Scientist: This site on a bacterial glutamate ligase domain-containing protein mixes hydrophobic side chains with charged and polar ones, across helices, strands and loops. How does a 68-residue helical minibinder cover the greasy parts while satisfying the polar ones?

The target sequence is AIIASIVSGISVEDIKESIVKYIGVGRRFEIKGHYNDALVVDDYAHHPTELKATLSAAKKLKKSTLWCVFQPHTYSRTKSLLNEFGEAFYSADKVIVTDIYAAREDNPGDIHSKDLVEKLYHNNVDVTYISKFEDIVKYLEENIQPNDLLITAGAGPIYQVGEMLLEKK

The starting binder is SNEEKIEILIEQIANTAEQLYETFQEMRKQAEEGGIGGIDPDLIIQFIFIFLKLEAKIELLIEAIKSQ

Backbone model:
């Protein structure tokens, strides 16, 4: 059911019209499996508000360590929302940021994942930059513990990290 | 802008609510096939997680509206 919030004069019909388009299959939260009793999850969250919601919800699941492996989606979004991304990860215990997924954008040269990593570091988030998915998997193999929760987040191929990890069972 | 944030949150809430409904329907299907004990525990965790995400997004929407 659509949670219709009729606040500030927005009618239910106006909300319906804004939402109906492409209520087709979207990539959803997906439990990928368990790696040594840690829960491995993929989530399509790629906007700061999505990340806040996902990580806040994940924290309430009362797992040991909440890991977030984040792939920023597009250079333009990362650049325009850099400050907001810097504030989106407080619920996670350990964050890994990989390279920006370009999608169909050319690299403009004025934004890099390390810019986000620096913001997170200065906001006292436990963050590590790792470029290659294989290296992320190795890092997770060495550090993830039973009863941890791992979320891979992003609209690009970051879900493959969770799949690669699970192949190492 | 704050107005853009509100529009994005409304869209995110609708998408999350659909995911919650789909997960509920899968739980019902499993229960019809094998009773309550036939529901995959991971599916129950998924339902709870999506519900908590929906709650968090609604809280963010309320805060955005209040800051106008």
């Amino acid at each position: 059911a659509i949670i219709a919030s009729i606040v500030s004069g927005i009618s239910v019909e106006d909300i319906k019209e804004s939402i109906v388009k492409y209520i087709g299959v979207g990539r959803r939260f997906e439990i990928k499996g368990h790696y040594n009793d840690a829960l491995v999850v993929d989530d399509y969250a790629h906007h700061p508000t999505e990340l806040k919601a996902t990580l806040s919800a994940a924290k309430k699941l009362k797992k040991s360590t909440l890991w977030c492996v984040f792939q920023p989606h597009t250079y333009s979004r990362t650049k325009s929302l850099l400050n907001e991304f810097g504030e989106a990860f407080y619920s996670a215990d350990k964050v890994i940021v990989t390279d920006i997924y370009a999608a169909r954008e050319d690299n403009p040269g004025d934004i890099h994942s390390k810019d986000l990593v620096e913001k997170l570091y200065h906001n006292n988030v436990d963050v590590t930059y790792i470029s290659k998915f294989e290296d992320i998997v190795k890092y997770l193999e060495e550090n993830i513990q039973p009863n941890d929760l791992l979320i891979t987040a992003g609209a690009g191929p970051i879900y493959q990290v969770g799949e690669m990890l699970l192949e190492k069972k | 802008s704050n107005e853009e944030k509100i529009e994005i949150l409304i869209e995110q809430i609708a998408n999350t609510a659909e995911q919650l409904y789909e997960t509920f329907q899968e739980m019902r299907k499993q229960a019809e096939e094998g009773g309550i004990g036939g529901i995959d525990p991971d599916l129950i965790i998924q339902f709870i997680f999506i519900f908590l995400k929906l709650e968090a997004k609604i809280e963010l929407l309320i805060e955005a509206i209040k800051s106008q």

Colleague: The structures we discuss are all models, and each verdict on binding is a prediction drawn from them, with nothing measured. Each variant is compared with the best design so far.

Scientist: Say I introduce I65->L in the binder's second helix. What happens to binding?

Colleague: Predicted binding stays put. Neither side chain makes steady contact with the target. The pose shifts, with binder D42 gaining a hydrogen bond to target H34 and binder A14 leaving target I19, for no net benefit. I65 stays.

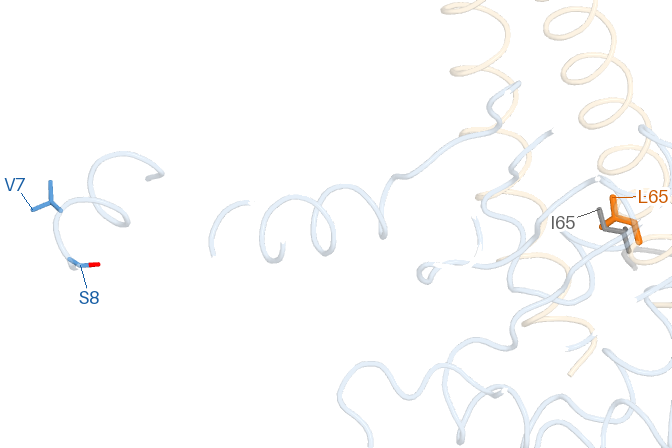
I65->L near target V7 and S8, with the old side chain in gray, the new one in orange and target residues in blue. The close-ups each come from a single predicted structure, whose polar contacts are dashed; a bond that most other predictions lack is treated as absent in the text.

Scientist: Does K57->L, in the same helix, strengthen the binder's hold?

Colleague: Yes, it is predicted to, and L57 is carried forward. Both residues rest against target A53, whose methyl group probably suits leucine better than a charged lysine. Binder K53 also settles differently, trading contact with target A57 for A53 and hydrogen bonding to target T54.

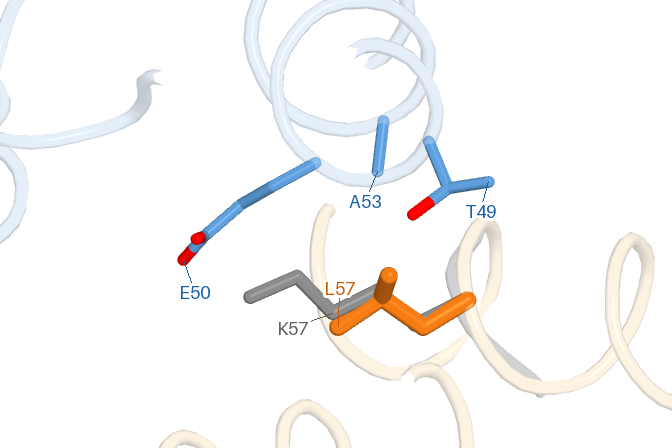
K57->L beside target T49, E50 and A53.

Scientist: How does I48->V, also in the second helix, alter the interaction?

Colleague: It leaves the modelled interaction about the same. Either side chain only grazes target L61, so removing one carbon seems to cost little. We keep I48.

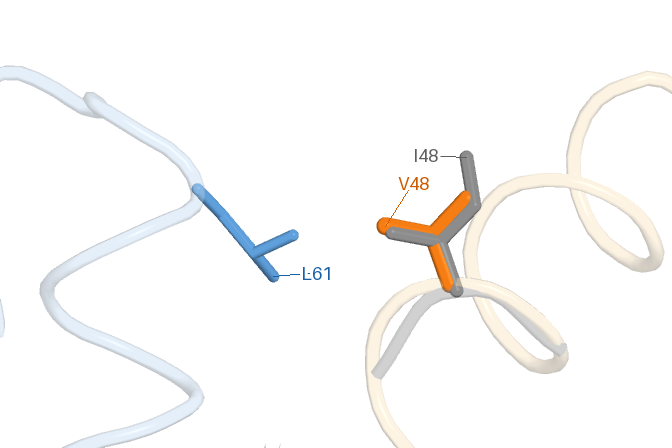
I48->V beside target L61.

Scientist: Suppose I combine K5->P and E18->F in the first helix with L57->M and L60->V in the second. What happens?

Colleague: Predicted binding falls sharply, so none is kept. P5 loses the lysine's contact with target T49, and V60 only brushes T49 where leucine lay against target K52. F18 reaches target I19, and M57 still meets target A53. The pose moves, and binder Q12 loses its hydrogen bond to target T49. Proline may disturb the helix, but no single change can be blamed.

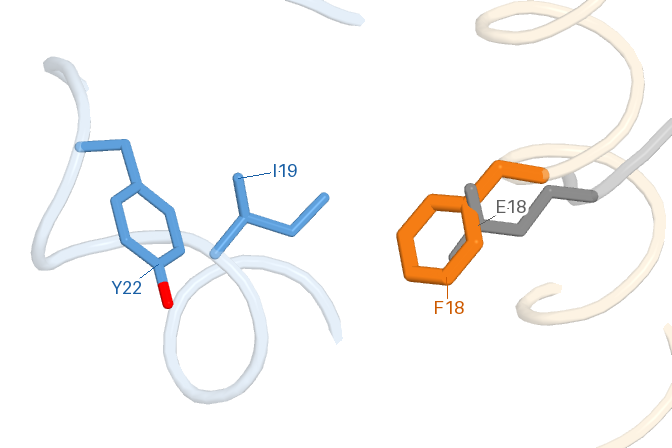
E18->F with target I19 and Y22.

Scientist: Do Q12->H and L52->N, one in each helix, tighten the grip?

Colleague: No, predicted binding stays roughly where it was, and neither is adopted. H12 still touches target E50 but lacks the hydrogen bond to target T49, while N52 keeps the leucine's contacts with target A57 and K60. The pose shifts, and gains such as a salt bridge from binder E22 to target R28 may offset the loss.

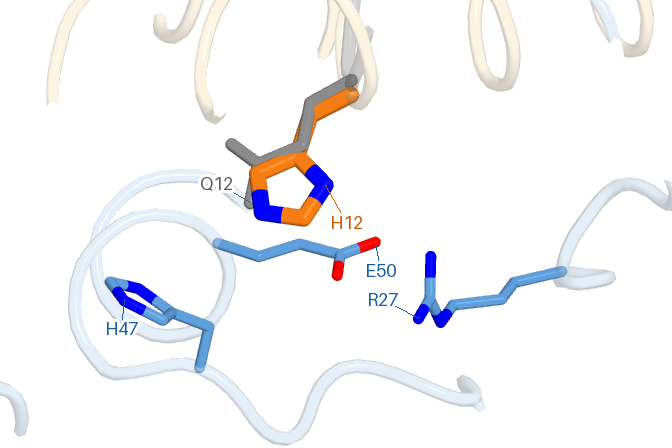
Q12->H near target R27, H47 and E50, with the old binder laid onto the new pose.

Scientist: What does L60->Q alone do to the interaction?

Colleague: The modelled interaction is enhanced, and Q60 joins the best design so far. Leucine only leaned on target K52. In a shifted pose, glutamine lies against both K52 and T49 of the target and hydrogen bonds to the T49 backbone. Its amide probably helps by adding a polar link without giving up the packing.

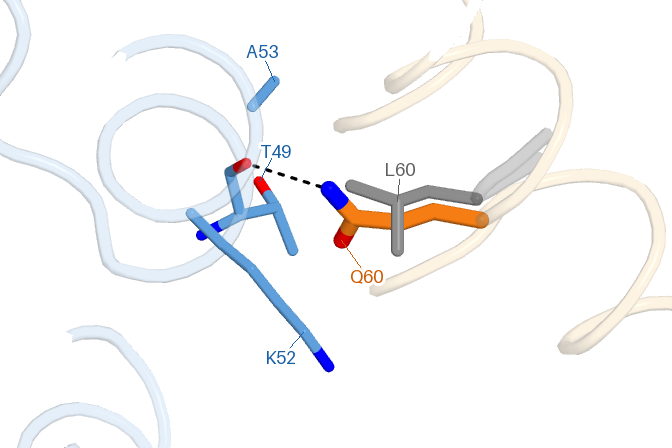
L60->Q with target T49, K52 and A53.

Scientist: If I introduce F49->H and L57->E, both in the second helix, what happens to binding?

Colleague: It is predicted to drop steeply, and the complex can no longer be placed reliably. Binder F49 was nestled among target F29, T54, A57 and A58, with binder L57 on target A53. Putting polar groups on these largely nonpolar surfaces is a plausible cause, though the two effects can't be separated. Both changes are dropped.

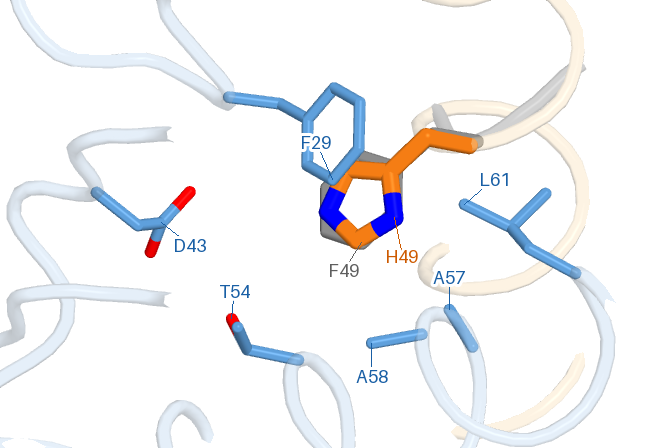
F49->H near target F29, T54, A57 and A58, with the variant laid onto the earlier design's pose.

Scientist: Does L9->G, in the first helix, strengthen the hold?

Colleague: No, predicted binding gets much weaker, so L9 stays. Leucine sits against target T49, and glycine has no side chain to replace it. The pose shifts and binder K5 loses T49 too. Glycine also favors helices poorly, which may compound the lost packing.

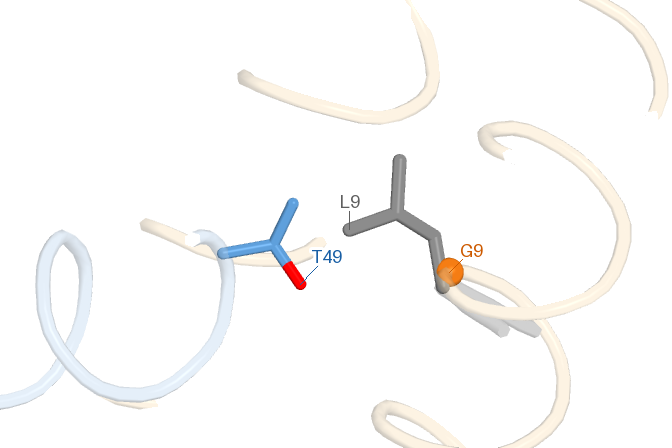
L9->G beside target T49.

Scientist: How do N15->D and Q19->N, in that same helix, affect the interaction?

Colleague: It is enhanced in the prediction, and both are carried forward. Q19 simply touched target R28, whereas the shorter N19 also hydrogen bonds to it. As the pose adjusts, binder Q46 gains a hydrogen bond to the backbone of target V25. These may outweigh two apparent costs: D15 puts a negative charge near target E50, where N15 had no steady contact, and binder K53 loses its salt bridge to E50. Neither change earns the credit alone.

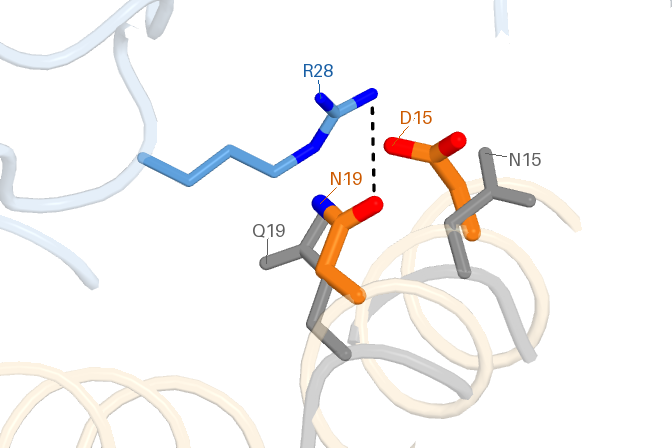
Q19->N and N15->D, shown with target R28.

Scientist: Say I add I8->T and E22->D in the first helix, plus I45->L and L52->A in the second. What happens?

Colleague: Predicted binding increases, and all four enter the best design so far. T8 keeps the contact with target H47, and D22, like the glutamate, only skims target G24 and V25. L45 rests on target I31, which isoleucine hardly reached. A52 keeps target A57 but releases K60, and binder F49 gains target L39. A snugger hydrophobic fit could explain the result, but the changes are not tested separately.

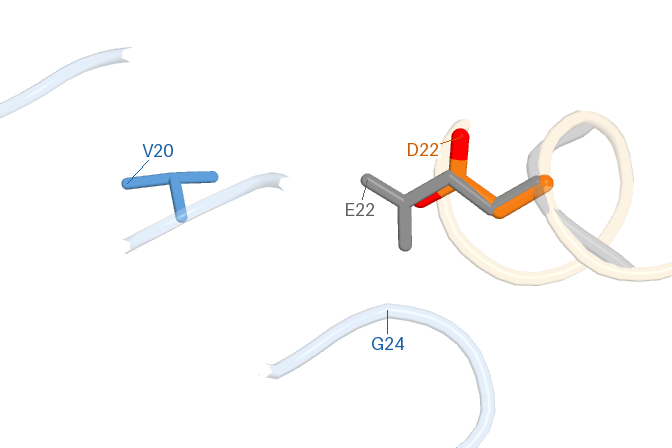
E22->D near target V20 and G24.

Scientist: Do F49->Y and K53->H, in the second helix, make the binder hold on better?

Colleague: No, predicted binding is far weaker, with no trustworthy bound arrangement, and both are discarded. Binder F49 was enclosed by target F29, I31, L39, A58, L61 and L149, a greasy pocket likely to resist tyrosine's hydroxyl. Binder K53 formed a salt bridge with target D43 and a hydrogen bond with target T54, which a shorter, mostly neutral histidine would struggle to reproduce. Either change, or both, could be responsible.

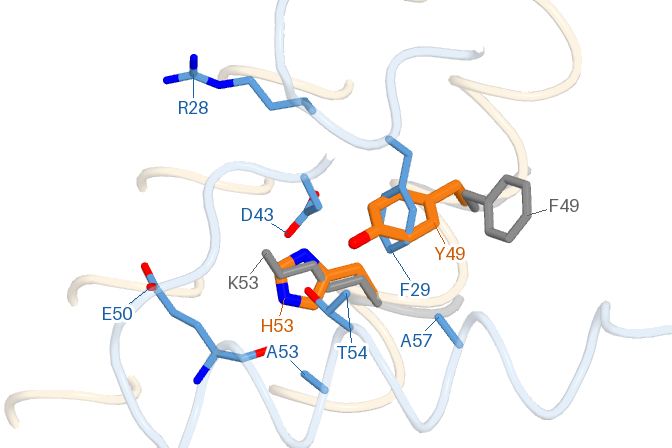
F49->Y and K53->H near target F29, D43, T54 and A57, with the variant laid onto the earlier design's pose.

Scientist: How do E55->N and Q60->E, further along that helix, alter the interaction?

Colleague: The modelled interaction is diminished, so neither is kept. Neutral N55 loses the glutamate's salt bridge to target K60. Binder E60 still lies against target T49 and K52, but its backbone hydrogen bond is to target A53 instead of T49. Binder I48 also leaves target L61. The lost polar pairings may matter, though their shares are unknown.

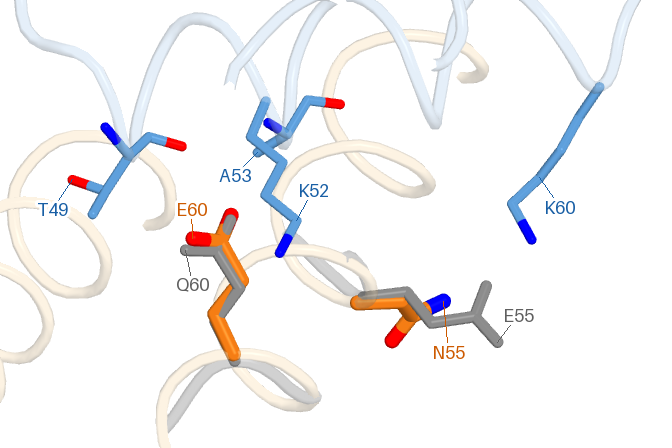
Q60->E and E55->N with target T49, K52, A53 and K60.

Scientist: Suppose I introduce Q46->M in the second helix. What happens to binding?

Colleague: It decreases greatly in the prediction, and Q46 stays. Glutamine hydrogen bonds to the backbone of target V25 and R28 while touching target F29. Methionine keeps the F29 contact but has no amide for those bonds. The pose shifts, and binder F49 slips from target I31 and L39 toward T54 and A57. I infer that Q46 helps seat the neighboring ring in its pocket.

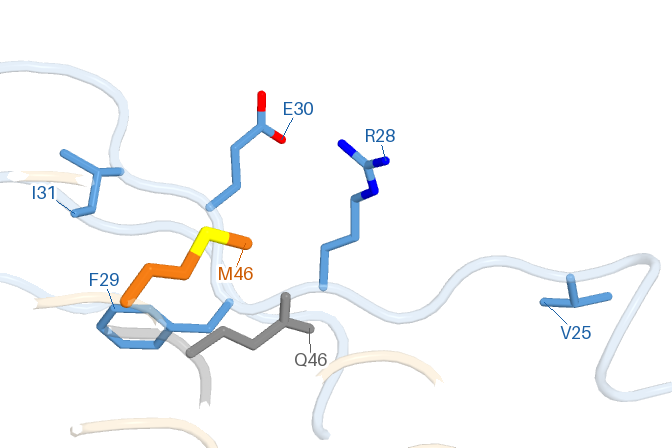
Q46->M with target V25, R28, F29 and I31.

Scientist: Does Q46->M paired with D22->L, in the first helix, strengthen the hold?

Colleague: No, predicted binding is weaker than in the best design so far, and the pair is dropped. L22 loses the aspartate's faint contact with target G24 and V25. M46 touches V25 but again lacks the backbone bonds, and binder F49 again leaves target I31 and L39. A new salt bridge from binder D15 to target R28 may explain why the fall is smaller than with Q46->M alone.

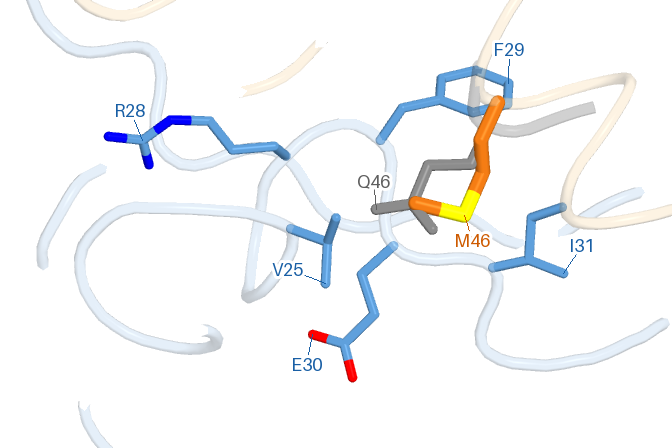
Q46->M, in the variant that also has D22->L, with target V25, R28 and F29.

Scientist: What does K29->E, in the first helix, do to the interaction?

Colleague: It leaves the predicted interaction essentially unaltered. Neither residue engages the target steadily, so the reversed charge apparently has nothing to act on. We keep K29.

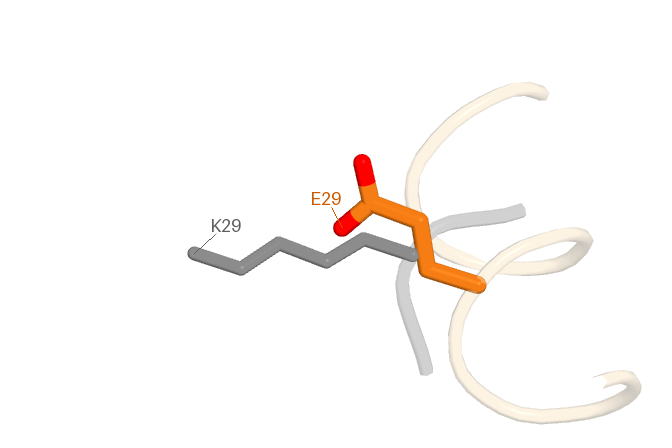
K29->E, with no target residue close enough to be drawn.

Scientist: And if I introduce N19->D and E26->W in that helix, what happens to binding?

Colleague: Predicted binding stays about level, so neither is adopted. D19 pairs with target R28 through a salt bridge in place of the asparagine's hydrogen bond. W26 leans on target V25, which glutamate scarcely met, and binder I50 gains target F29. The contacts don't explain why these additions bring no gain.

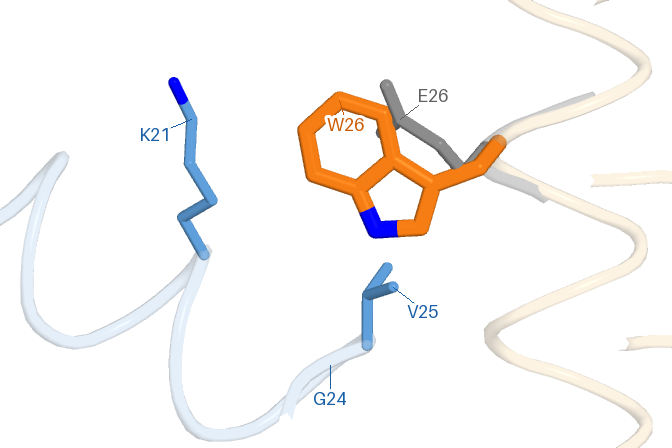
E26->W near target K21, G24 and V25.

Scientist: Which design comes out best overall?

Colleague: The one carrying I8->T, N15->D, Q19->N, E22->D, I45->L, L52->A, K57->L and L60->Q. It is predicted to bind far better than the start, with a confidently modelled interface.

Its sequence is SNEEKIETLIEQIADTAENLYDTFQEMRKQAEEGGIGGIDPDLILQFIFIFAKLEALIEQLIEAIKSQ

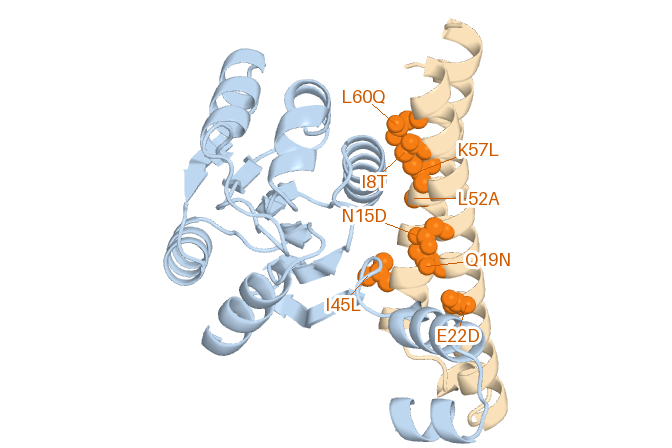
The final complex, with the target in pale blue, the binder in pale orange and the side chains that differ from the start as orange spheres.

Scientist: So what does this target want from a binder?

Colleague: The predictions favor a nonpolar center ringed by well-placed polar groups. On the binder's second helix, F49 fills the hydrophobic pocket around target F29, L39 and L61, flanked by L45 and I48, while L57 covers target A53. Amides at binder positions 46 and 60 bond to the target backbone, and both do better than the hydrophobic alternatives. Binder K53 and E55 supply opposite charges to target D43 and K60, though neither is tested alone. On the first helix, the models favor leucine at 9 against target T49 and a polar partner for target R28 at 19.

They argue against glycine at binder position 9 and methionine at 46. Less certainly, because the changes come in groups, they disfavor polar rings at 49, histidine at 53, a charge at 57 and proline at 5. Changes at binder positions away from the target, such as 29 and 65, are predicted to offer little.